# Fitting a Helical Minibinder to the Sheet of an NTF2-Family Protein

An exposed leucine juts from the β-sheet of a nuclear transport factor 2 family protein from Actinomycetospora, close to an aspartate and an arginine. It belongs to a broad, greasy patch with a charged rim, and a 63-residue minibinder is modelled lying across it.

Target: MAHPNEQHVRDLYAAMARRDGRALAKALGPDTRWVVAGRGKLAGTYVGPDAIFDFWRRVAEESGGGLRLSLRDVLANDSRAVALVDVVGTRGEKTLEAPQLVVFEFDRGRVGEARFVYEDQAAYDAFWA

Starting binder: MTKEESIRILKVFIDIVENASKDNKKEMDYAIKIFYNIQFDTKSTLTSKERVKGFKQRVKELE

Predicted starting complex, target first:
């Protein structure tokens, strides 16, 4: 049986893919933390919807729309989820093809935190350098 | 989640974890812990190696 928070994560990734800002805003709380790992240009912690939307805007700008995320699977319970995500992207002459994990915490039906964990940290650091 | 879906997610997770670089070990250990606790509906004090063994054993049981 799929946990409701599995569907919540699927809905979140679908909203990101179609750039549905209203749906994305509904998933976030005022203190939601978006923890982007690594040493790349966009690494850091983004707190709140405005900062998280600015992060997503910068991702689109820096990649020229050449980044594709594919949610392969998600496992969830009442408070947490782990999403398995394939990432394929281009950024100028750089390419990236490597999976990431995203660890979600939920807070009162919204994402409280998303923390990114890369299979190949060096590849992500190089791509976003 | 069907039996086949469960096998798939476990195998993909194991593959990611076993191919991961050591540069983000702390973050990866956290992900392993959370995935394990969800998969087995428990809190655990296991090492990451023990948790990965648990994932592999679950795959064997489902296959």
């Amino acid at each position: 049986m799929a946990h409701p928070n599995e569907q919540h994560v699927r809905d979140l990734y679908a909203a990101m893919a179609r750039r549905d800002g209203r749906a994305l805003a509904k998933a976030l709380g005022p203190d939601t933390r978006w923890v982007v790992a690594g040493r790349g240009k966009l690494a850091g912690t983004y707190v709140g919807p405005d900062a998280i939307f600015d992060f997503w805007r910068r991702v689109a700008e820096e990649s020229g729309g050449g980044l594709r995320l594919s949610l392969r699977d998600v496992l969830a319970n009442d408070s947490r989820a782990v999403a398995l995500v394939d990432v394929v992207g281009t950024r100028g002459e750089k390419t990236l093809e490597a999976p990431q994990l995203v660890v979600f915490e939920f807070d009162r039906g919204r994402v409280g935190e998303a923390r990114f964990v890369y299979e190949d940290q060096a590849a992500y650091d190089a791509f976003w350098a | 989640m069907t039996k086949e879906e469960s096998i798939r997610i476990l195998k993909v997770f194991i593959d990611i974890v076993e191919n991961a670089s050591k540069d983000n070990k702390k973050e990866m250990d956290y992900a392993i812990k959370i995935f394990y606790n969800i998969q087995f509906d428990t809190k655990s004090t296991l090492t990451s190696k023990e948790r990965v063994k648990g994932f592999k054993q679950r795959v064997k049981e489902l296959e």

All structures and effects on binding here are computational calls, not measurements.

The binder's first helix crosses target D73, L84 and L101. A loop runs past target E119, and the second helix covers target V117, V103, V82 and that leucine, L75. Each candidate edits the parent sequence, meaning the best binder so far.

## The charged rim

R8E likely disfavors complex formation, and heavily. Binder R8, on the first helix, forms a salt bridge with target D73. Glutamate would put a negative charge beside that aspartate, a plausible reason the binder no longer settles into a reliable position.

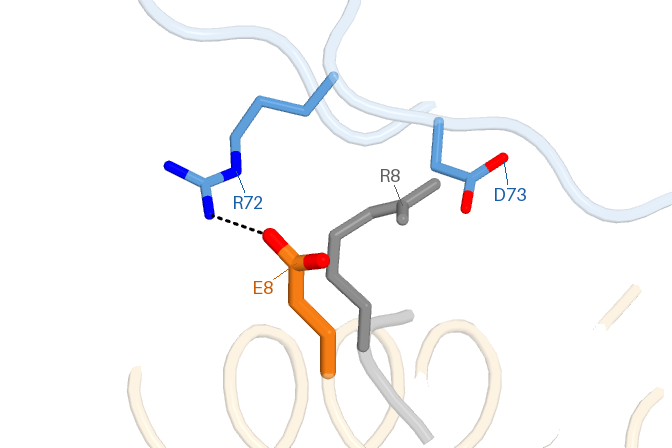
R8E near target R72 and D73, with the old side chain gray, the new one orange and target residues blue. Each close-up shows one of several predicted models, with close polar atoms joined by dashes; only those that persist from model to model count as bonds in the text.

If the binder is edited by N19S, it is predicted to bind much less strongly. Binder N19 rests against target E119 at the far end of the same helix. Serine may be too short to keep that contact, though this hardly explains why the whole arrangement becomes uncertain.

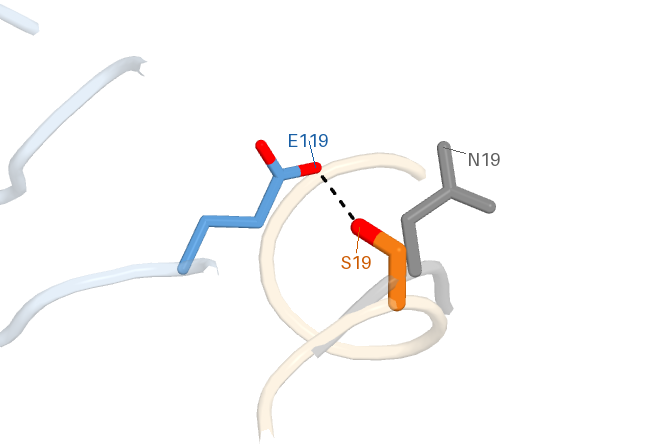
N19S beside target E119.

## The second helix and its approach

Against the parent sequence, I34W is predicted to be far worse. Binder I34 nestles among target R80, V82 and V103, where a compact hydrocarbon suits the two valines. Tryptophan's double ring probably overfills the space, and no dependable complex emerges.

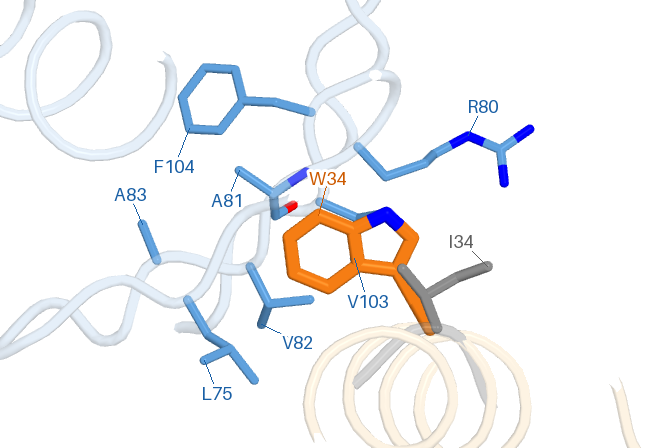
I34W, laid onto the parent's pose, near target R80, V82 and V103.

Following N24L and I38L together, predicted binding drops sharply. In the loop, binder N24 hydrogen-bonds to the backbone of target Y118, which a leucine side chain cannot do. Binder I38 fills the turn formed by target L75, A76, N77, R80 and A81, and leucine branches differently. Either edit could account for the uncertain placement.

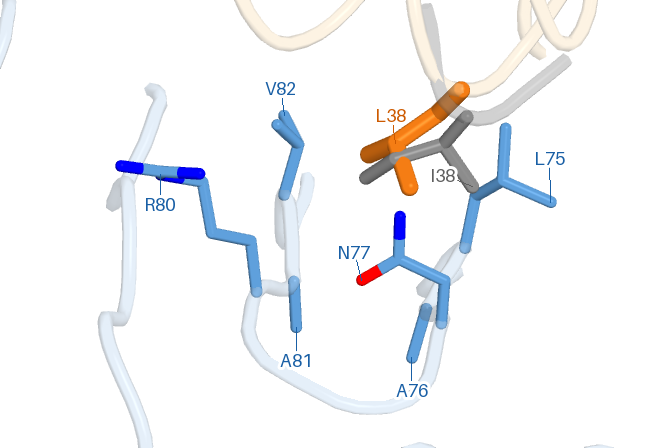
I38L among target L75, A76, N77, R80 and A81.

Pairing I9N with I34W likely disfavors the complex by a wide margin. Binder I9 lies on target D73, V74, L75 and L84, so asparagine brings a polar amide to a mostly oily surface. The binder finds no clear seat, but I34W does that alone, leaving the cost of I9N unknown.

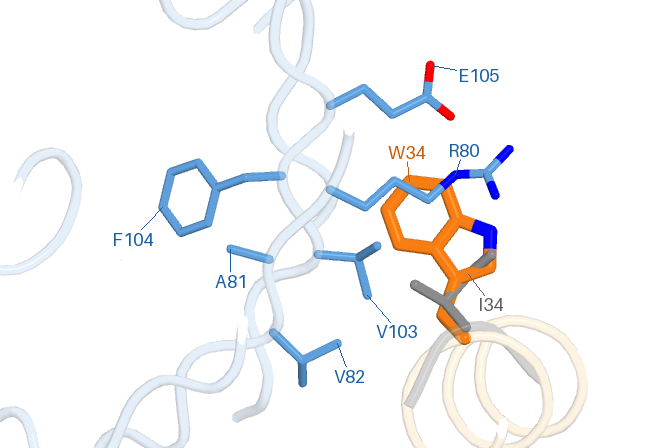
I34W near target R80, V82 and V103.

With E27K and F35A, the binder is expected to hold the target far more weakly. Binder E27 leans on target V117, while binder F35 covers target L75 and V82. One edit reverses a charge and the other removes a hydrophobic ring. The modelled docking becomes unreliable, and the two effects cannot be separated.

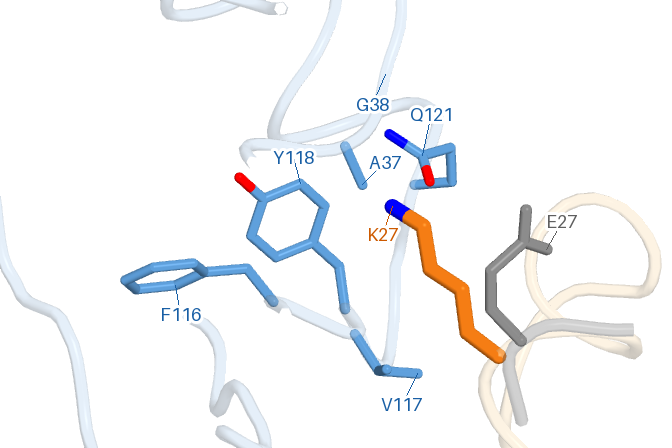
E27K, laid onto the parent's pose, near target V117, Y118 and Q121.

## The aspartate and the middle of the sheet

R8Y comes out far behind the parent sequence in the prediction. Tyrosine is large and can hydrogen-bond, but it cannot replace arginine's salt bridge to target D73. As with glutamate, the binder's position is unresolved, suggesting that the positive charge itself matters.

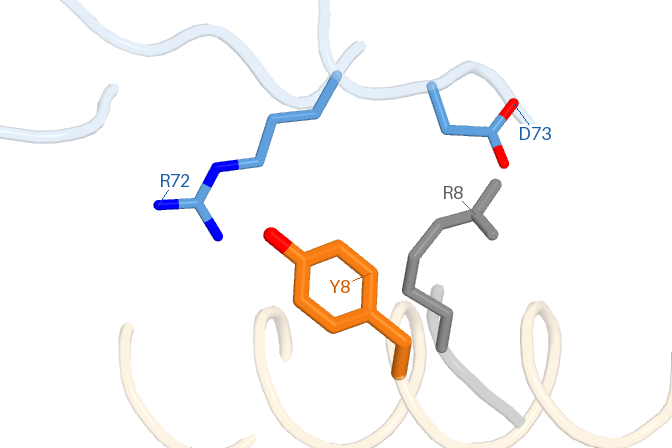
R8Y near target R72 and D73.

After R8N and Y30W, computed binding is greatly reduced. Asparagine also gives up the bridge to target D73, while tryptophan enlarges the ring that binder Y30 lays against target V103 and R115. No convincing arrangement appears. Losing R8 could be enough, so this says little about Y30W.

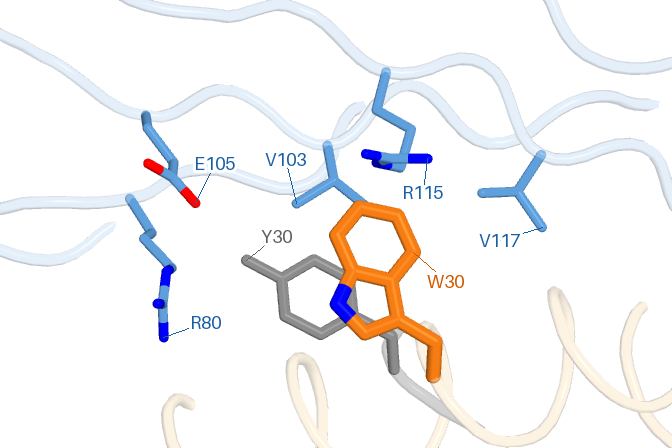
Y30W near target V103, R115 and V117.

F13W likely works strongly against complex formation. Binder F13 presses from the first helix onto target L84 and L101, in the middle of the greasy patch. Tryptophan is still aromatic, but its extra width and polar NH may fit poorly between the leucines, and the model cannot place the binder with confidence.

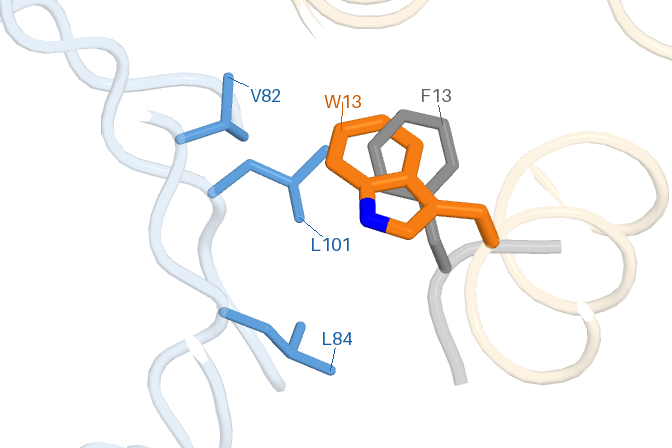
F13W near target V82, L84 and L101.

An A31W edit is predicted to make the binder bind much less strongly. Binder A31 only grazes target V82, L101, V103 and V117, which can look like a cavity waiting to be filled. With tryptophan there, no trustworthy complex forms. The small side chain probably lets the second helix lie close to the sheet.

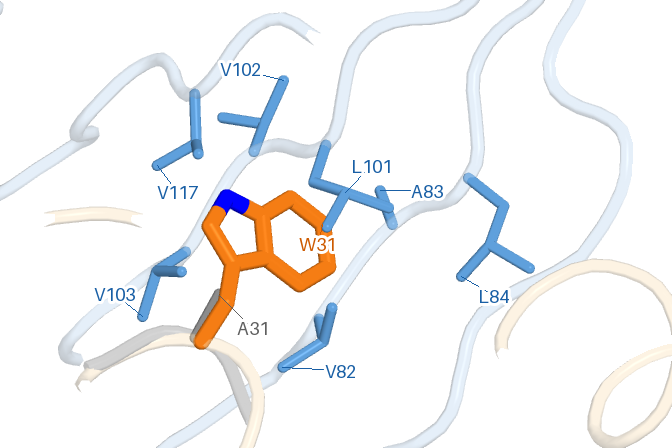
A31W, laid onto the parent's pose, among target V82, L101, V103 and V117.

## Around the exposed leucine

Compared with the parent sequence, Q39Y is predicted to be far better. Binder Q39, on the second helix, just brushes target L75, whereas tyrosine settles against it. A flat ring plausibly covers the leucine better than a flexible amide, and this edge of the interface appears to have room. Q39Y joins the parent sequence.

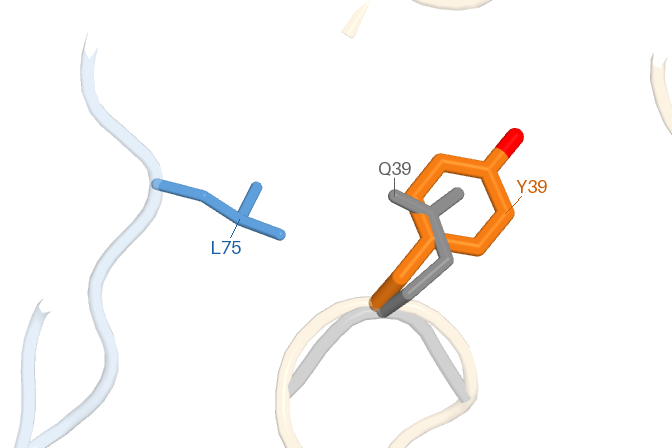
Q39Y beside target L75.

Following I38M, predicted binding is reduced. Binder I38 sits in the turn from target L75 to A81, but methionine contacts target V117 and Y118, across the site. Binder I34 also loses target V82 and V103, and binder Y39 loses target L75. Isoleucine's branched shape may help hold this helix in register.

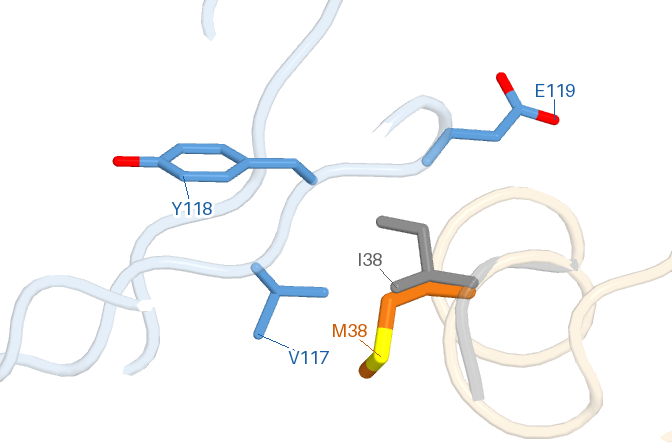
I38M near target V117 and Y118, with the old binder laid onto the new pose.

## The loop and the sheet-facing helix

S21Q with A31H likely disfavors binding severely. The binder adopts a different pose, in which its loop loses the backbone hydrogen bond from S21 to target E119, and Q21 merely skims target D78. Binder H31 now hydrogen-bonds to target E6, D73 and the V74 backbone, and touches target L75. Crowding at position 31 would echo A31W, though neither edit is isolated. New hydrogen bonds need not mean a better interface.

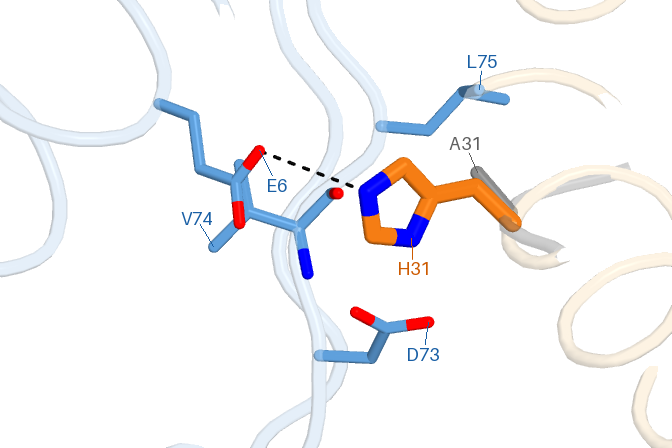
A31H near target E6, D73, V74 and L75, with the old binder laid onto the new pose.

If Y30R is introduced, the binder is expected to bind far less strongly. Binder Y30 lies against target V103 and R115. Arginine gains a salt bridge to target E105, but leaves the valine and brings its charge close to target R115. Lost hydrophobic cover and repulsion probably outweigh the new bridge.

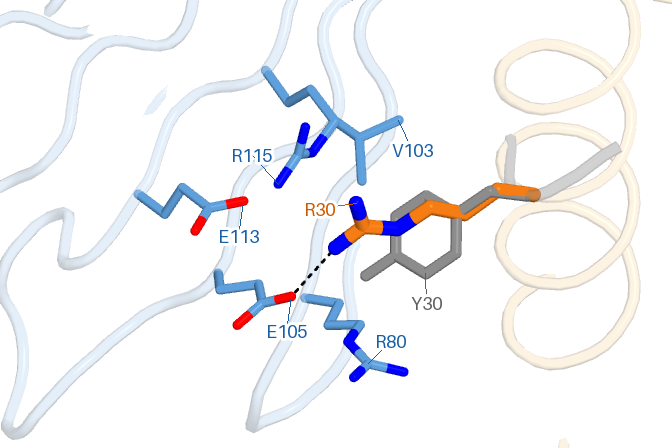
Y30R near target V103, E105 and R115.

Set against the parent sequence, I38N with Y39R is predicted to be much worse. Both original side chains touch target L75, and both replacements are polar. The binder docks differently, with its N38 hydrogen-bonding to target R72 and its R39 engaging target D73 and the V74 backbone. Together, the edits seem to remove the oily grip on the leucine.

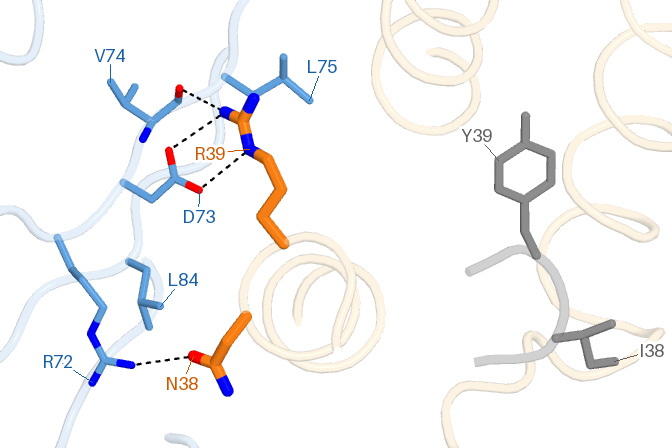
I38N and Y39R near target R72, D73, V74 and L75, with the old binder laid onto the new pose.

## Along the first helix

With I9L, modelled binding falls steeply. In the current parent, binder I9 contacts target D73 and V74. Leucine keeps the aspartate but trades the valine for target L84. Branching may matter here, but so modest a shift does not explain so large a loss.

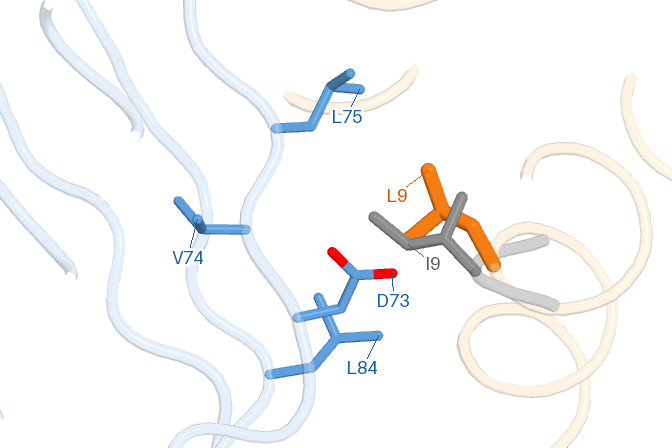
I9L near target D73, V74 and L84.

S6E with V12R likely favors complex formation. Binder position 6 makes no lasting target contact before or after. Binder R12 keeps valine's contacts with target R72 and L84 and adds a salt bridge to target D73, despite the nearby like charge of R72. Binder I16 also gains target L84, and binder A31 gains target V117. The bridge is a tempting explanation, but neither edit is tested alone. Both are carried forward.

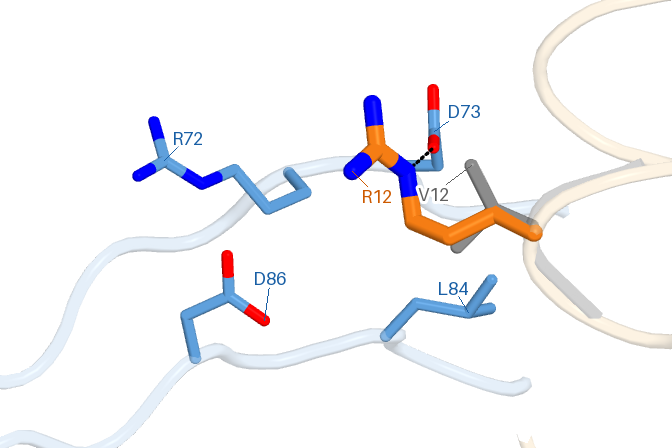
V12R near target R72, D73 and L84.

## What this target wants

The best design carries S6E, V12R and Q39Y. It is predicted to bind far better than the starting binder, with a confidently modelled interface.

Final binder: MTKEEEIRILKRFIDIVENASKDNKKEMDYAIKIFYNIYFDTKSTLTSKERVKGFKQRVKELE

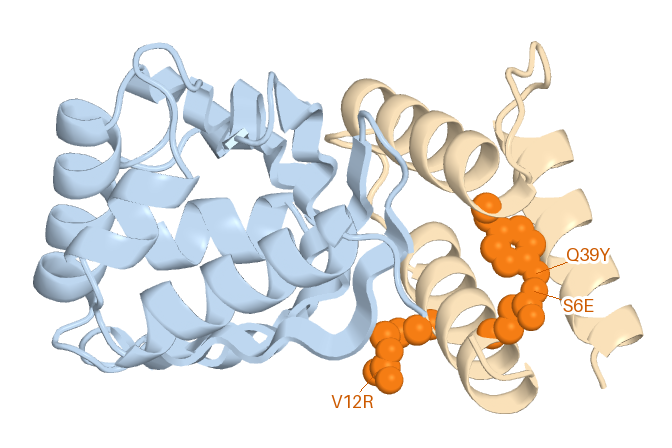
The final complex, with the target pale blue, the binder pale orange and side chains that differ from the start as orange spheres.

The predictions favor positive charge facing target D73. Keep arginine at binder position 8; a second at position 12 is favored in the company of E6.

On the sheet, they favor closely fitted hydrophobic residues: binder I9, F13 and I34, a small A31, and tyrosine at position 30 over target V103. Binder I16, M28 and F35 add to that cover, although none is tested alone. Around target L75, they favor isoleucine at binder position 38 and tyrosine at 39. Near target E119, they favor keeping binder N19, while binder S21 and N24 supply hydrogen bonds to the target backbone.

The predictions argue against tryptophan at binder positions 13, 31 and 34, arginine at 30, and making 38 and 39 polar together. Even swaps as mild as I9L and I38M weaken predicted binding, so side-chain shape appears to count as much as greasiness.